# Designing a minibinder against profilin from Dothideomycetes

Target profilin: MREVVNAFKDKGDATGVKAVQSTGLHIAGEKFIVLKADERSLYGKKGREGIVIVKTTQALLVTHYPETVQPGAAANTVEQLADYLIGVGY

Starting binder: NKKKKKKIKKKEEKLKVILIQLFLAMQNGGDPKEIERLKKELPKLIKELREMGASSVYFSSGGSISIGLVIAKTEEELDEALEEIINQ

The predicted pose of the binder on its target:
């Protein structure tokens, strides 16, 4: 599935809405509702579980969190880690 | 080379452990000195794995958190690696 790659490259339509925000994101045959999608970050949820993907300069952080983790907390942690990697050149 | 692949796998496992430890410590308000130590170890492992031509990806579904790292030199390589992960 190329949906995640396309989501990072998709500039959106005239309203700025990316295609995956309307169709959902499919990873390994599972559909995730897209909570956020921009040039660097993609957040998805499937029920009470979620995924956070953040692209840095030379790395891609892929995080899957279970229902016991708060989505906002998971996203903040991954974004902070991504910022650190970018700051040290990765 | 079987010996090189074994070394890469050991470093990938170390990277996975450090990523999980760092994520959990940052998430749960862990010891700042331990967080700083883990943060400094992370780029060292990334550099070593990249020089050996390896990438590290860990992803599981279910009740436990998983965090993986894809290592590449260019955005094109990141996009290709991401496509491979998704198509699994």
């Amino acid at each position: 599935m190329r949906e995640v790659v396309n989501a990072f490259k998709d500039k959106g339509d005239a309203t700025g809405v990316k295609a995956v925000q309307s169709t959902g994101l499919h990873i390994a045959g599972e559909k995730f509702i897209v909570l956020k999608a921009d040039e660097r970050s993609l957040y998805g949820k499937k029920g009470r579980e979620g995924i956070v993907i953040v692209k840095t300069t030379q790395a891609l952080l892929v995080t899957h969190y279970p229902e016991t983790v708060q989505p906002g907390a998971a996203a903040n942690t991954v974004e902070q880690l991504a910022d650190y990697l970018i700051g040290v050149g990765y | 080379n079987k010996k090189k692949k074994k070394k890469i796998k050991k470093k990938e496992e170390k990277l996975k452990v450090i990523l999980i430890q760092l994520f959990l410590a940052m998430q749960n308000g862990g010891d700042p000195k331990e967080i700083e130590r883990l943060k400094k170890e992370l780029p060292k492992l990334i550099k070593e794995l990249r020089e050996m031509g390896a990438s590290s990806v860990y992803f599981s579904s279910g009740g436990s958190i998983s965090i993986g790292l894809v290592i590449a030199k260019t955005e094109e390589e990141l996009d290709e690696a991401l496509e491979e992960i998704i198509n699994q």

All structures and effects on binding described here were computed rather than measured.

## L69V

Binder L69, on the second strand, lay against target A59 and L61. With L69V, predicted affinity decreased. Valine reached only A59, the binder shifted, and its third helix lost contacts with target M1 and V4. The shorter side chain probably left this strand less well seated.

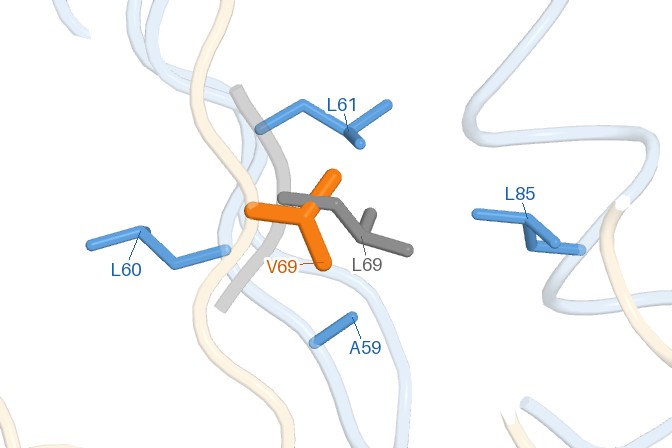
L69V near target A59, L60, L61 and L85, with the old side chain gray, the new one orange and the target's residues blue. Each close-up shows one of several predicted models, with close polar atoms joined by dashes; the discussion ignores those that don't recur across predictions.

## L42E

Binder L42, in the second helix, rested on target L85. Introduced into the parent sequence, L42E produced a loss in predicted binding. Glutamate still met L85, but a charge is probably costly beside a hydrocarbon side chain. Binder I65 also left target Y65 and P66.

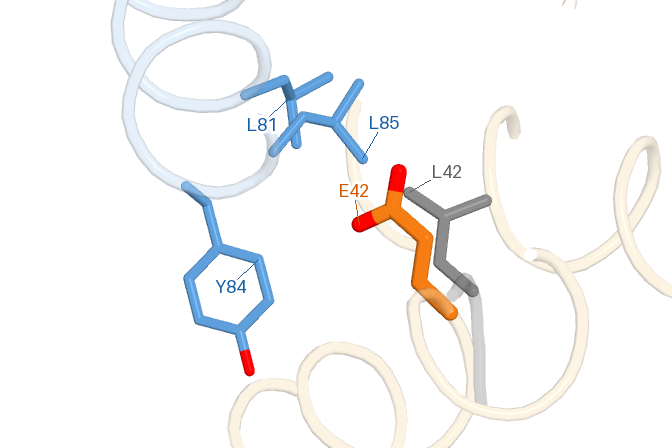
L42E beside target L81, Y84 and L85.

## I67F

On the second strand, binder I67 only grazed target L61, V62, T63 and L81. Modelled affinity fell after I67F. The ring settled on T63, while binder F23 lost T63 and V78 and binder L42 lost target L85, suggesting that it crowded its neighbours.

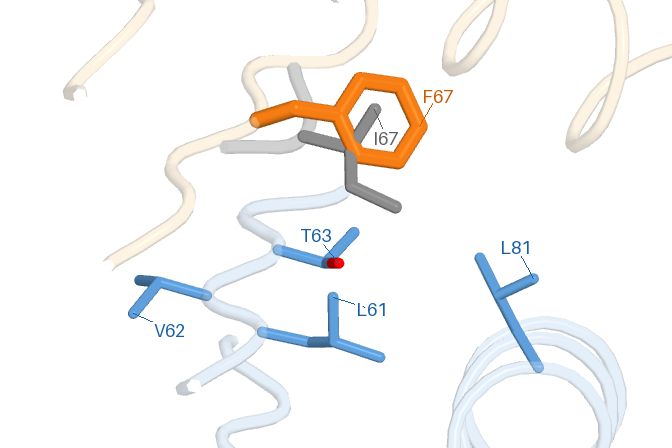
I67F with target L61, V62, T63 and L81.

## F23Y

Binder F23, in the first helix, covered target T63, A74, T77 and V78. F23Y made the predicted interaction stronger, and this design became the parent sequence. Tyrosine kept all but A74, and as the binder moved, its M26 reached target L81 and its Q27 leaned on T77. A hydroxyl may suit these threonine-rich surroundings, although no new hydrogen bond appeared.

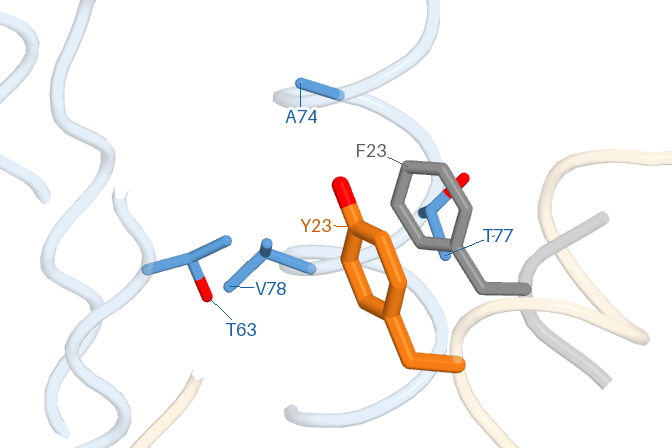
F23Y among target T63, A74, T77 and V78.

## K39W + L78Y

Binder K39, in the second helix, lay against target Y84 with a backbone hydrogen bond, and binder L78, in the third, touched target K55, Q58 and A59. The variant was expected to bind more weakly. Tryptophan retained the Y84 contacts, but tyrosine moved to target V5 and L60, and binder D79 lost its salt bridge to K55. The ring may have fitted the leucine's site poorly, though neither swap was tested alone.

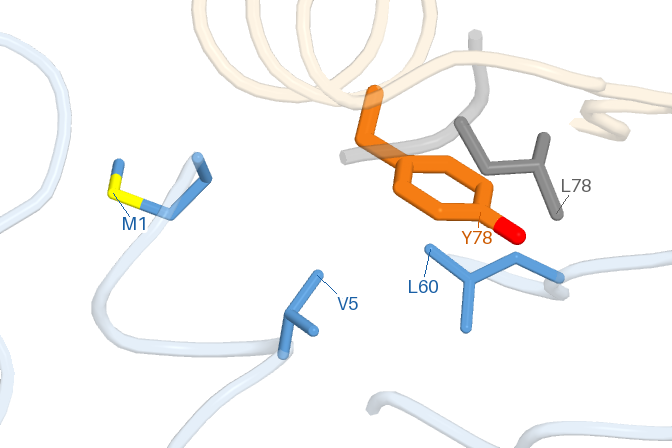
L78Y near target M1, V5 and L60, with the old binder superposed on the new pose.

## L42K

Binder L42, the partner of target L85, next became lysine. L42K was predicted to reduce affinity sharply. The variant could not be placed reliably, so its contacts were unknown. With both charges disfavored, this position seemed to need a nonpolar side chain.

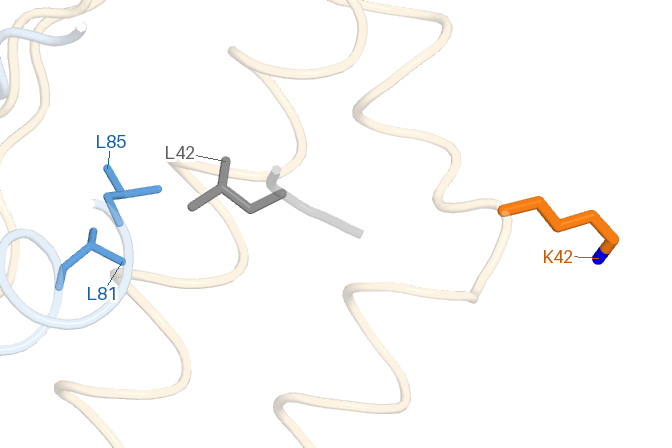
L42K near target L81 and L85, with the variant overlaid on the earlier design's pose.

## S64G + S66E + D79F

Binder loop residue S64 skimmed target H64 and P66, strand residue S66 paired with the H64 backbone, and D79, in the third helix, formed a salt bridge with target K55. Predicted affinity increased with these swaps, and all were carried forward.

Positions 64 and 66 behaved as before, but in the repositioned binder F79 spread across target V5, F8, K9 and K55. Binder I71 also reached target A59 and Y90, while binder L42 left L85. Covering nonpolar surface, lysine stems included, plausibly outweighed the lost salt bridge, though D79F was never isolated.

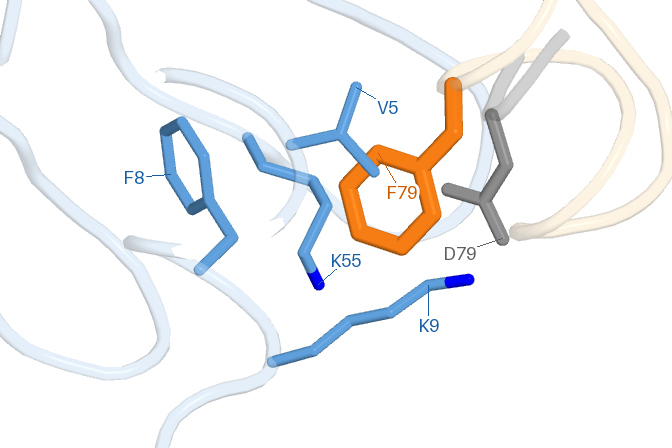
D79F against target V5, F8, K9 and K55, with the old binder superposed on the new pose.

## P43K + G68V

Binder P43, in the second helix, touched target Y84 and V88, and strand residue G68 paired with the backbone of target V62. Together, the swaps produced a gain in predicted binding and entered the parent sequence. Lysine kept only V88 and valine kept the pairing, while binder L82 gained target F8 and binder R50 gained Y90. Local contacts explained little, but lysine suits a helix better than proline, and valine suits a strand better than glycine.

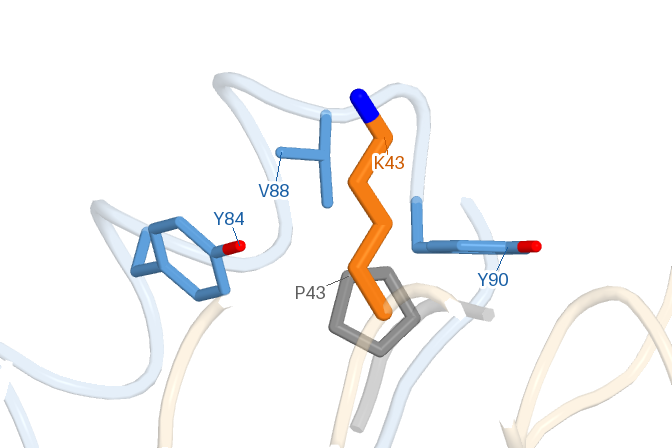
P43K beside target Y84, V88 and Y90.

## K73T

Binder K73, in the loop after the second strand, brushed target Q58. Computed affinity was maintained after K73T, and the swap was not kept. Threonine was equally peripheral.

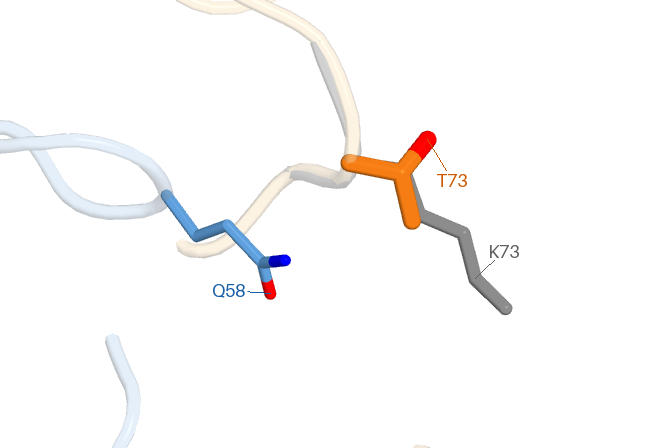
K73T near target Q58.

## K43Q + L69I

Binder K43 rested on target V88, and binder L69 now on L61 alone. The pair made the predicted interaction neither stronger nor weaker, and the parent sequence stood. Isoleucine held L61 and glutamine added a hydrogen bond to target Y84, perhaps worth little where water competes for it.

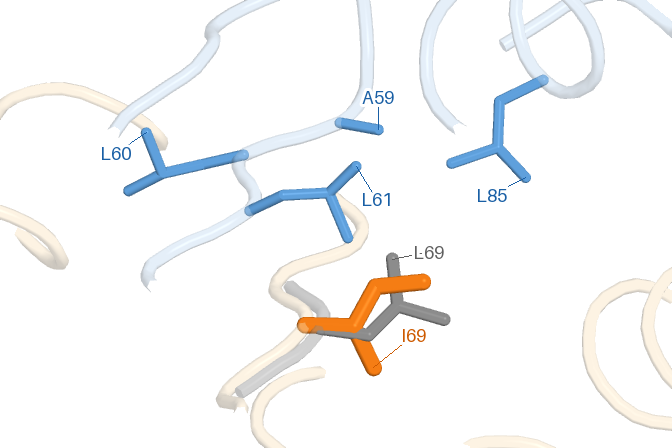
L69I with target A59, L60, L61 and L85.

## I46M + L69M

Binder I46, in the second helix, met target Y90, and binder L69 met L61. This design was expected to bind about as tightly as the parent sequence and was set aside. Both methionines kept those partners and M46 added target L85, but binder E83 lost its salt bridge to target R2. Position 69 appeared to tolerate hydrophobic residues at least as large as leucine.

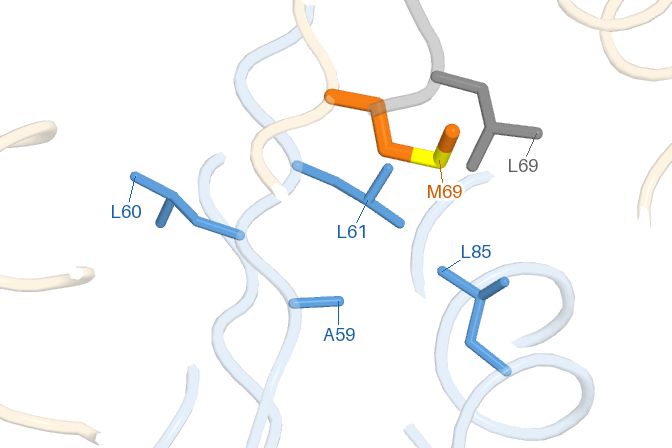
L69M with target A59, L60, L61 and L85.

## R50I + V70I + I71V

Binder R50, in the second helix, hydrogen-bonded to target Q58 and touched Y90. On the strand, binder V70 paired with and lay against target L60, while I71 met A59 and Y90. The combination was predicted to reduce affinity. I70 kept its contacts, but I50 lost the hydrogen bond, V71 lost Y90, and binder L82 left target V4, F8 and I53. Any of these losses could have contributed.

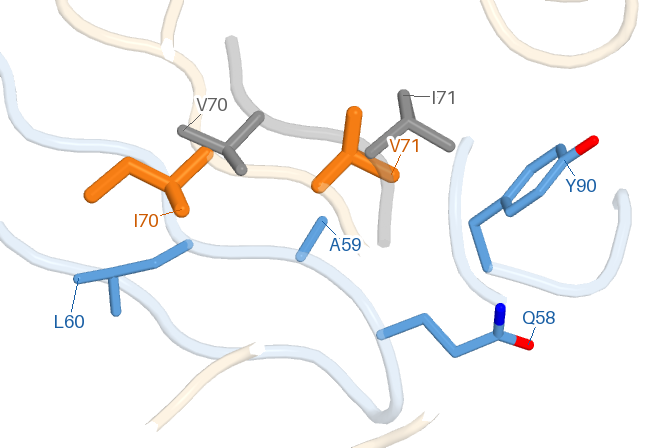
V70I and I71V with target Q58, A59, L60 and Y90.

## L82W

Binder L82, in the third helix, nestled among target V4, F8, I53 and L60. With L82W, predicted affinity stayed put, and leucine was retained. Tryptophan reached target E39, R40, S41 and L42, hydrogen-bonding to the E39 backbone. However, it left V4 and F8, and the displaced binder lost I71's contacts, so gains and losses probably cancelled.

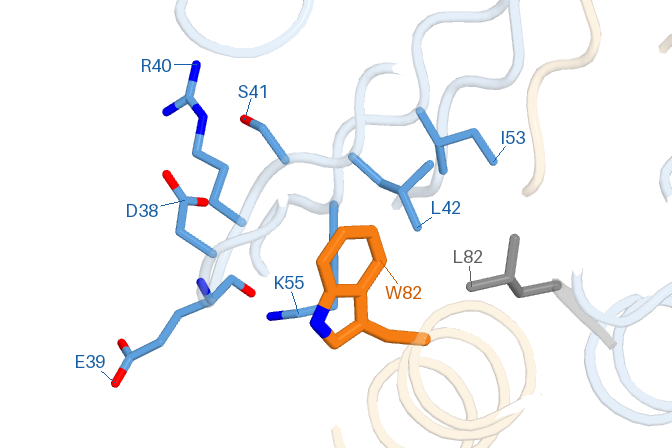
L82W near target E39, R40, S41, L42, I53 and K55, with the old binder superposed on the new pose.

## L22Y + L78A

Binder L22, in the first helix, now only grazed target L81, while binder L78 lay against target K55, Q58 and A59. These swaps produced a large loss in predicted binding. Tyrosine engaged L81, but binder M26 lost it, and alanine made no lasting contact. A vacated site at position 78 was a plausible cause, though crowding by tyrosine could not be excluded.

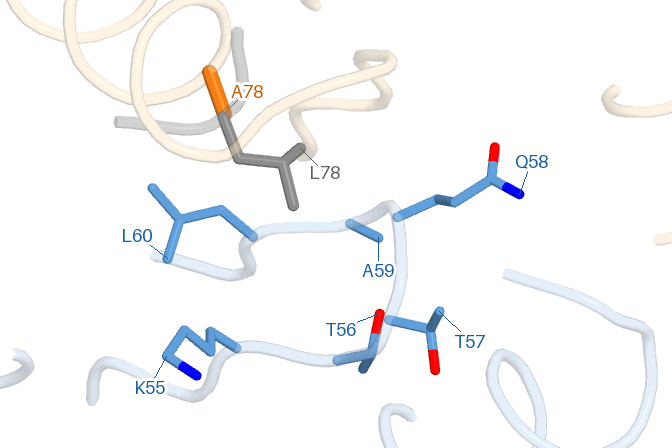
L78A facing target K55, Q58, A59 and L60.

## E66M + E75K

Binder E66 paired with the backbone of target H64, and E75, in the third helix, formed a salt bridge with target K55. Modelled affinity held steady, leaving the parent sequence unchanged. Methionine added side-chain contact with H64, while lysine scarcely reached K55. Either the salt bridge mattered little or methionine compensated.

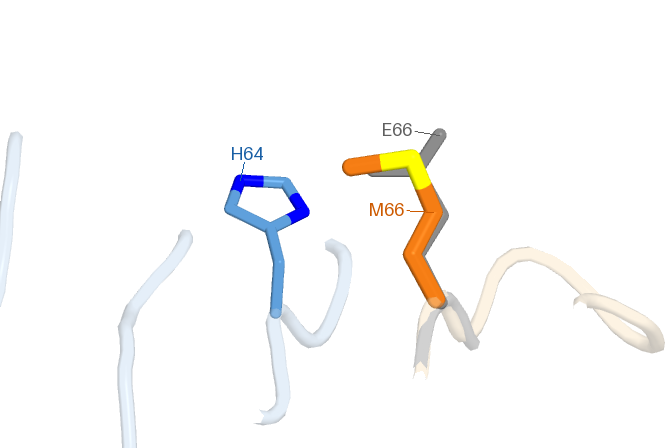
E66M beside target H64.

## K40R + I86V

Binder K40, in the second helix, skimmed target Y84, and I86, in the third, touched target V4 and I27. The swaps left the predicted interaction about as strong and were not adopted. Arginine stayed marginal, and valine kept both partners while adding a backbone hydrogen bond with target A28, consistent with such conservative changes.

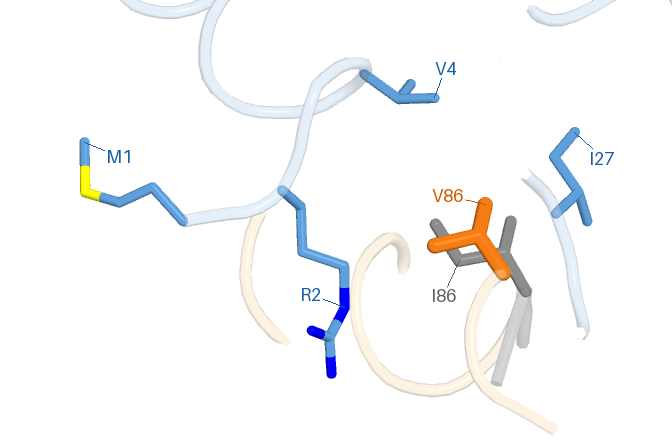
I86V with target M1, R2, V4 and I27.

## E66I

Binder E66 held target H64 through its backbone. The E66I variant was expected to bind just as tightly, and glutamate stayed. Isoleucine made the same pairing, suggesting that the side chain mattered little here.

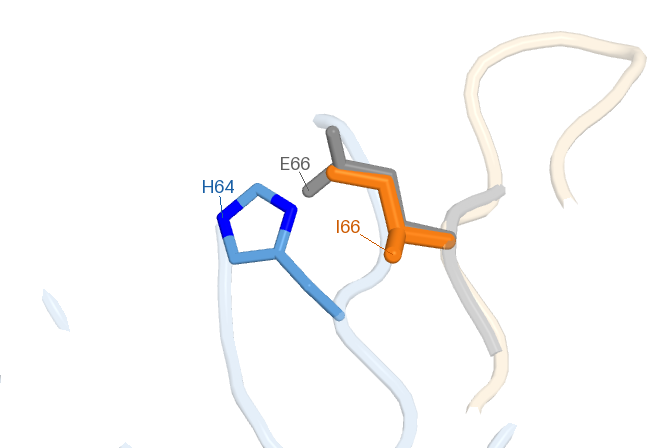
E66I beside target H64.

## K39S + V70Q

Binder K39 engaged target Y84, and binder V70 engaged target L60, each through both backbone and side chain. The pair was predicted to reduce affinity greatly. Serine all but lost Y84, and glutamine kept the backbone pairing but no longer rested against L60. Binder Y23 also lost target T63. Both swaps gave up nonpolar contact, so either could have been responsible.

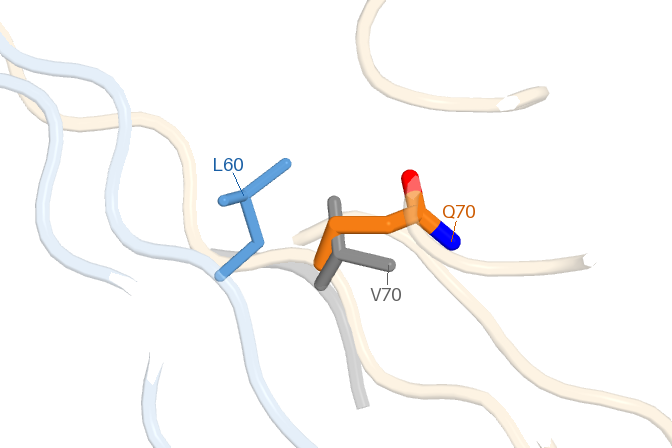
V70Q beside target L60.

## The resulting design

The best design carried F23Y + P43K + S64G + S66E + G68V + D79F. It had a confidently modelled interface and was predicted to bind far better than the starting binder.

Its sequence: NKKKKKKIKKKEEKLKVILIQLYLAMQNGGDPKEIERLKKELKKLIKELREMGASSVYFSSGGGIEIVLVIAKTEEELFEALEEIINQ

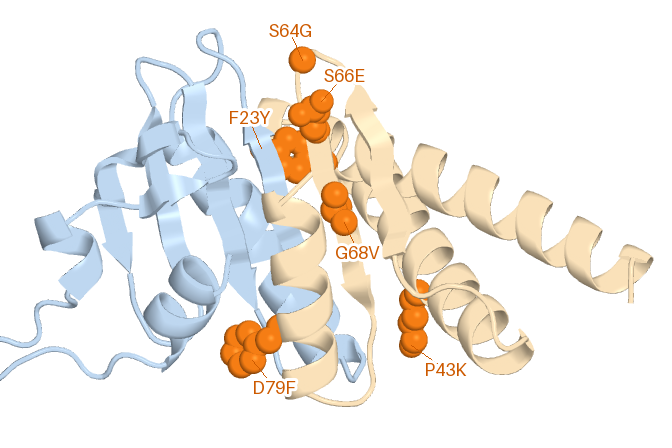
The whole final complex, with the target pale blue, the binder pale orange and side chains that differ from the start as orange spheres.

## What this target wants

The predictions favored a binder strand paired with the target's edge, with binder positions 66, 68, 70 and 72 hydrogen-bonded to the backbone of target H64, V62, L60 and Q58. Position 66 was permissive, whereas 69, 70 and 71 fared best with aliphatic side chains meeting target L61, L60 and A59.

Helices carried the rest. On one side, the favored binder residues were Y23 against target T63 and T77, K39 against Y84, nonpolar L42, and R50 reaching Q58 and Y90. On the other, they were L78 against target K55, Q58 and A59, aromatic F79 over V5, F8 and K9, and L82 among V4, F8, I53 and L60. Several of these preferences rested on combined swaps.

The predictions argued against charge at binder position 42, phenylalanine at 67 and valine at 69, and less certainly against a much smaller or bulkier residue at 78, serine at 39 and a polar side chain at 70. Extra hydrogen bonds brought no evident predicted gain.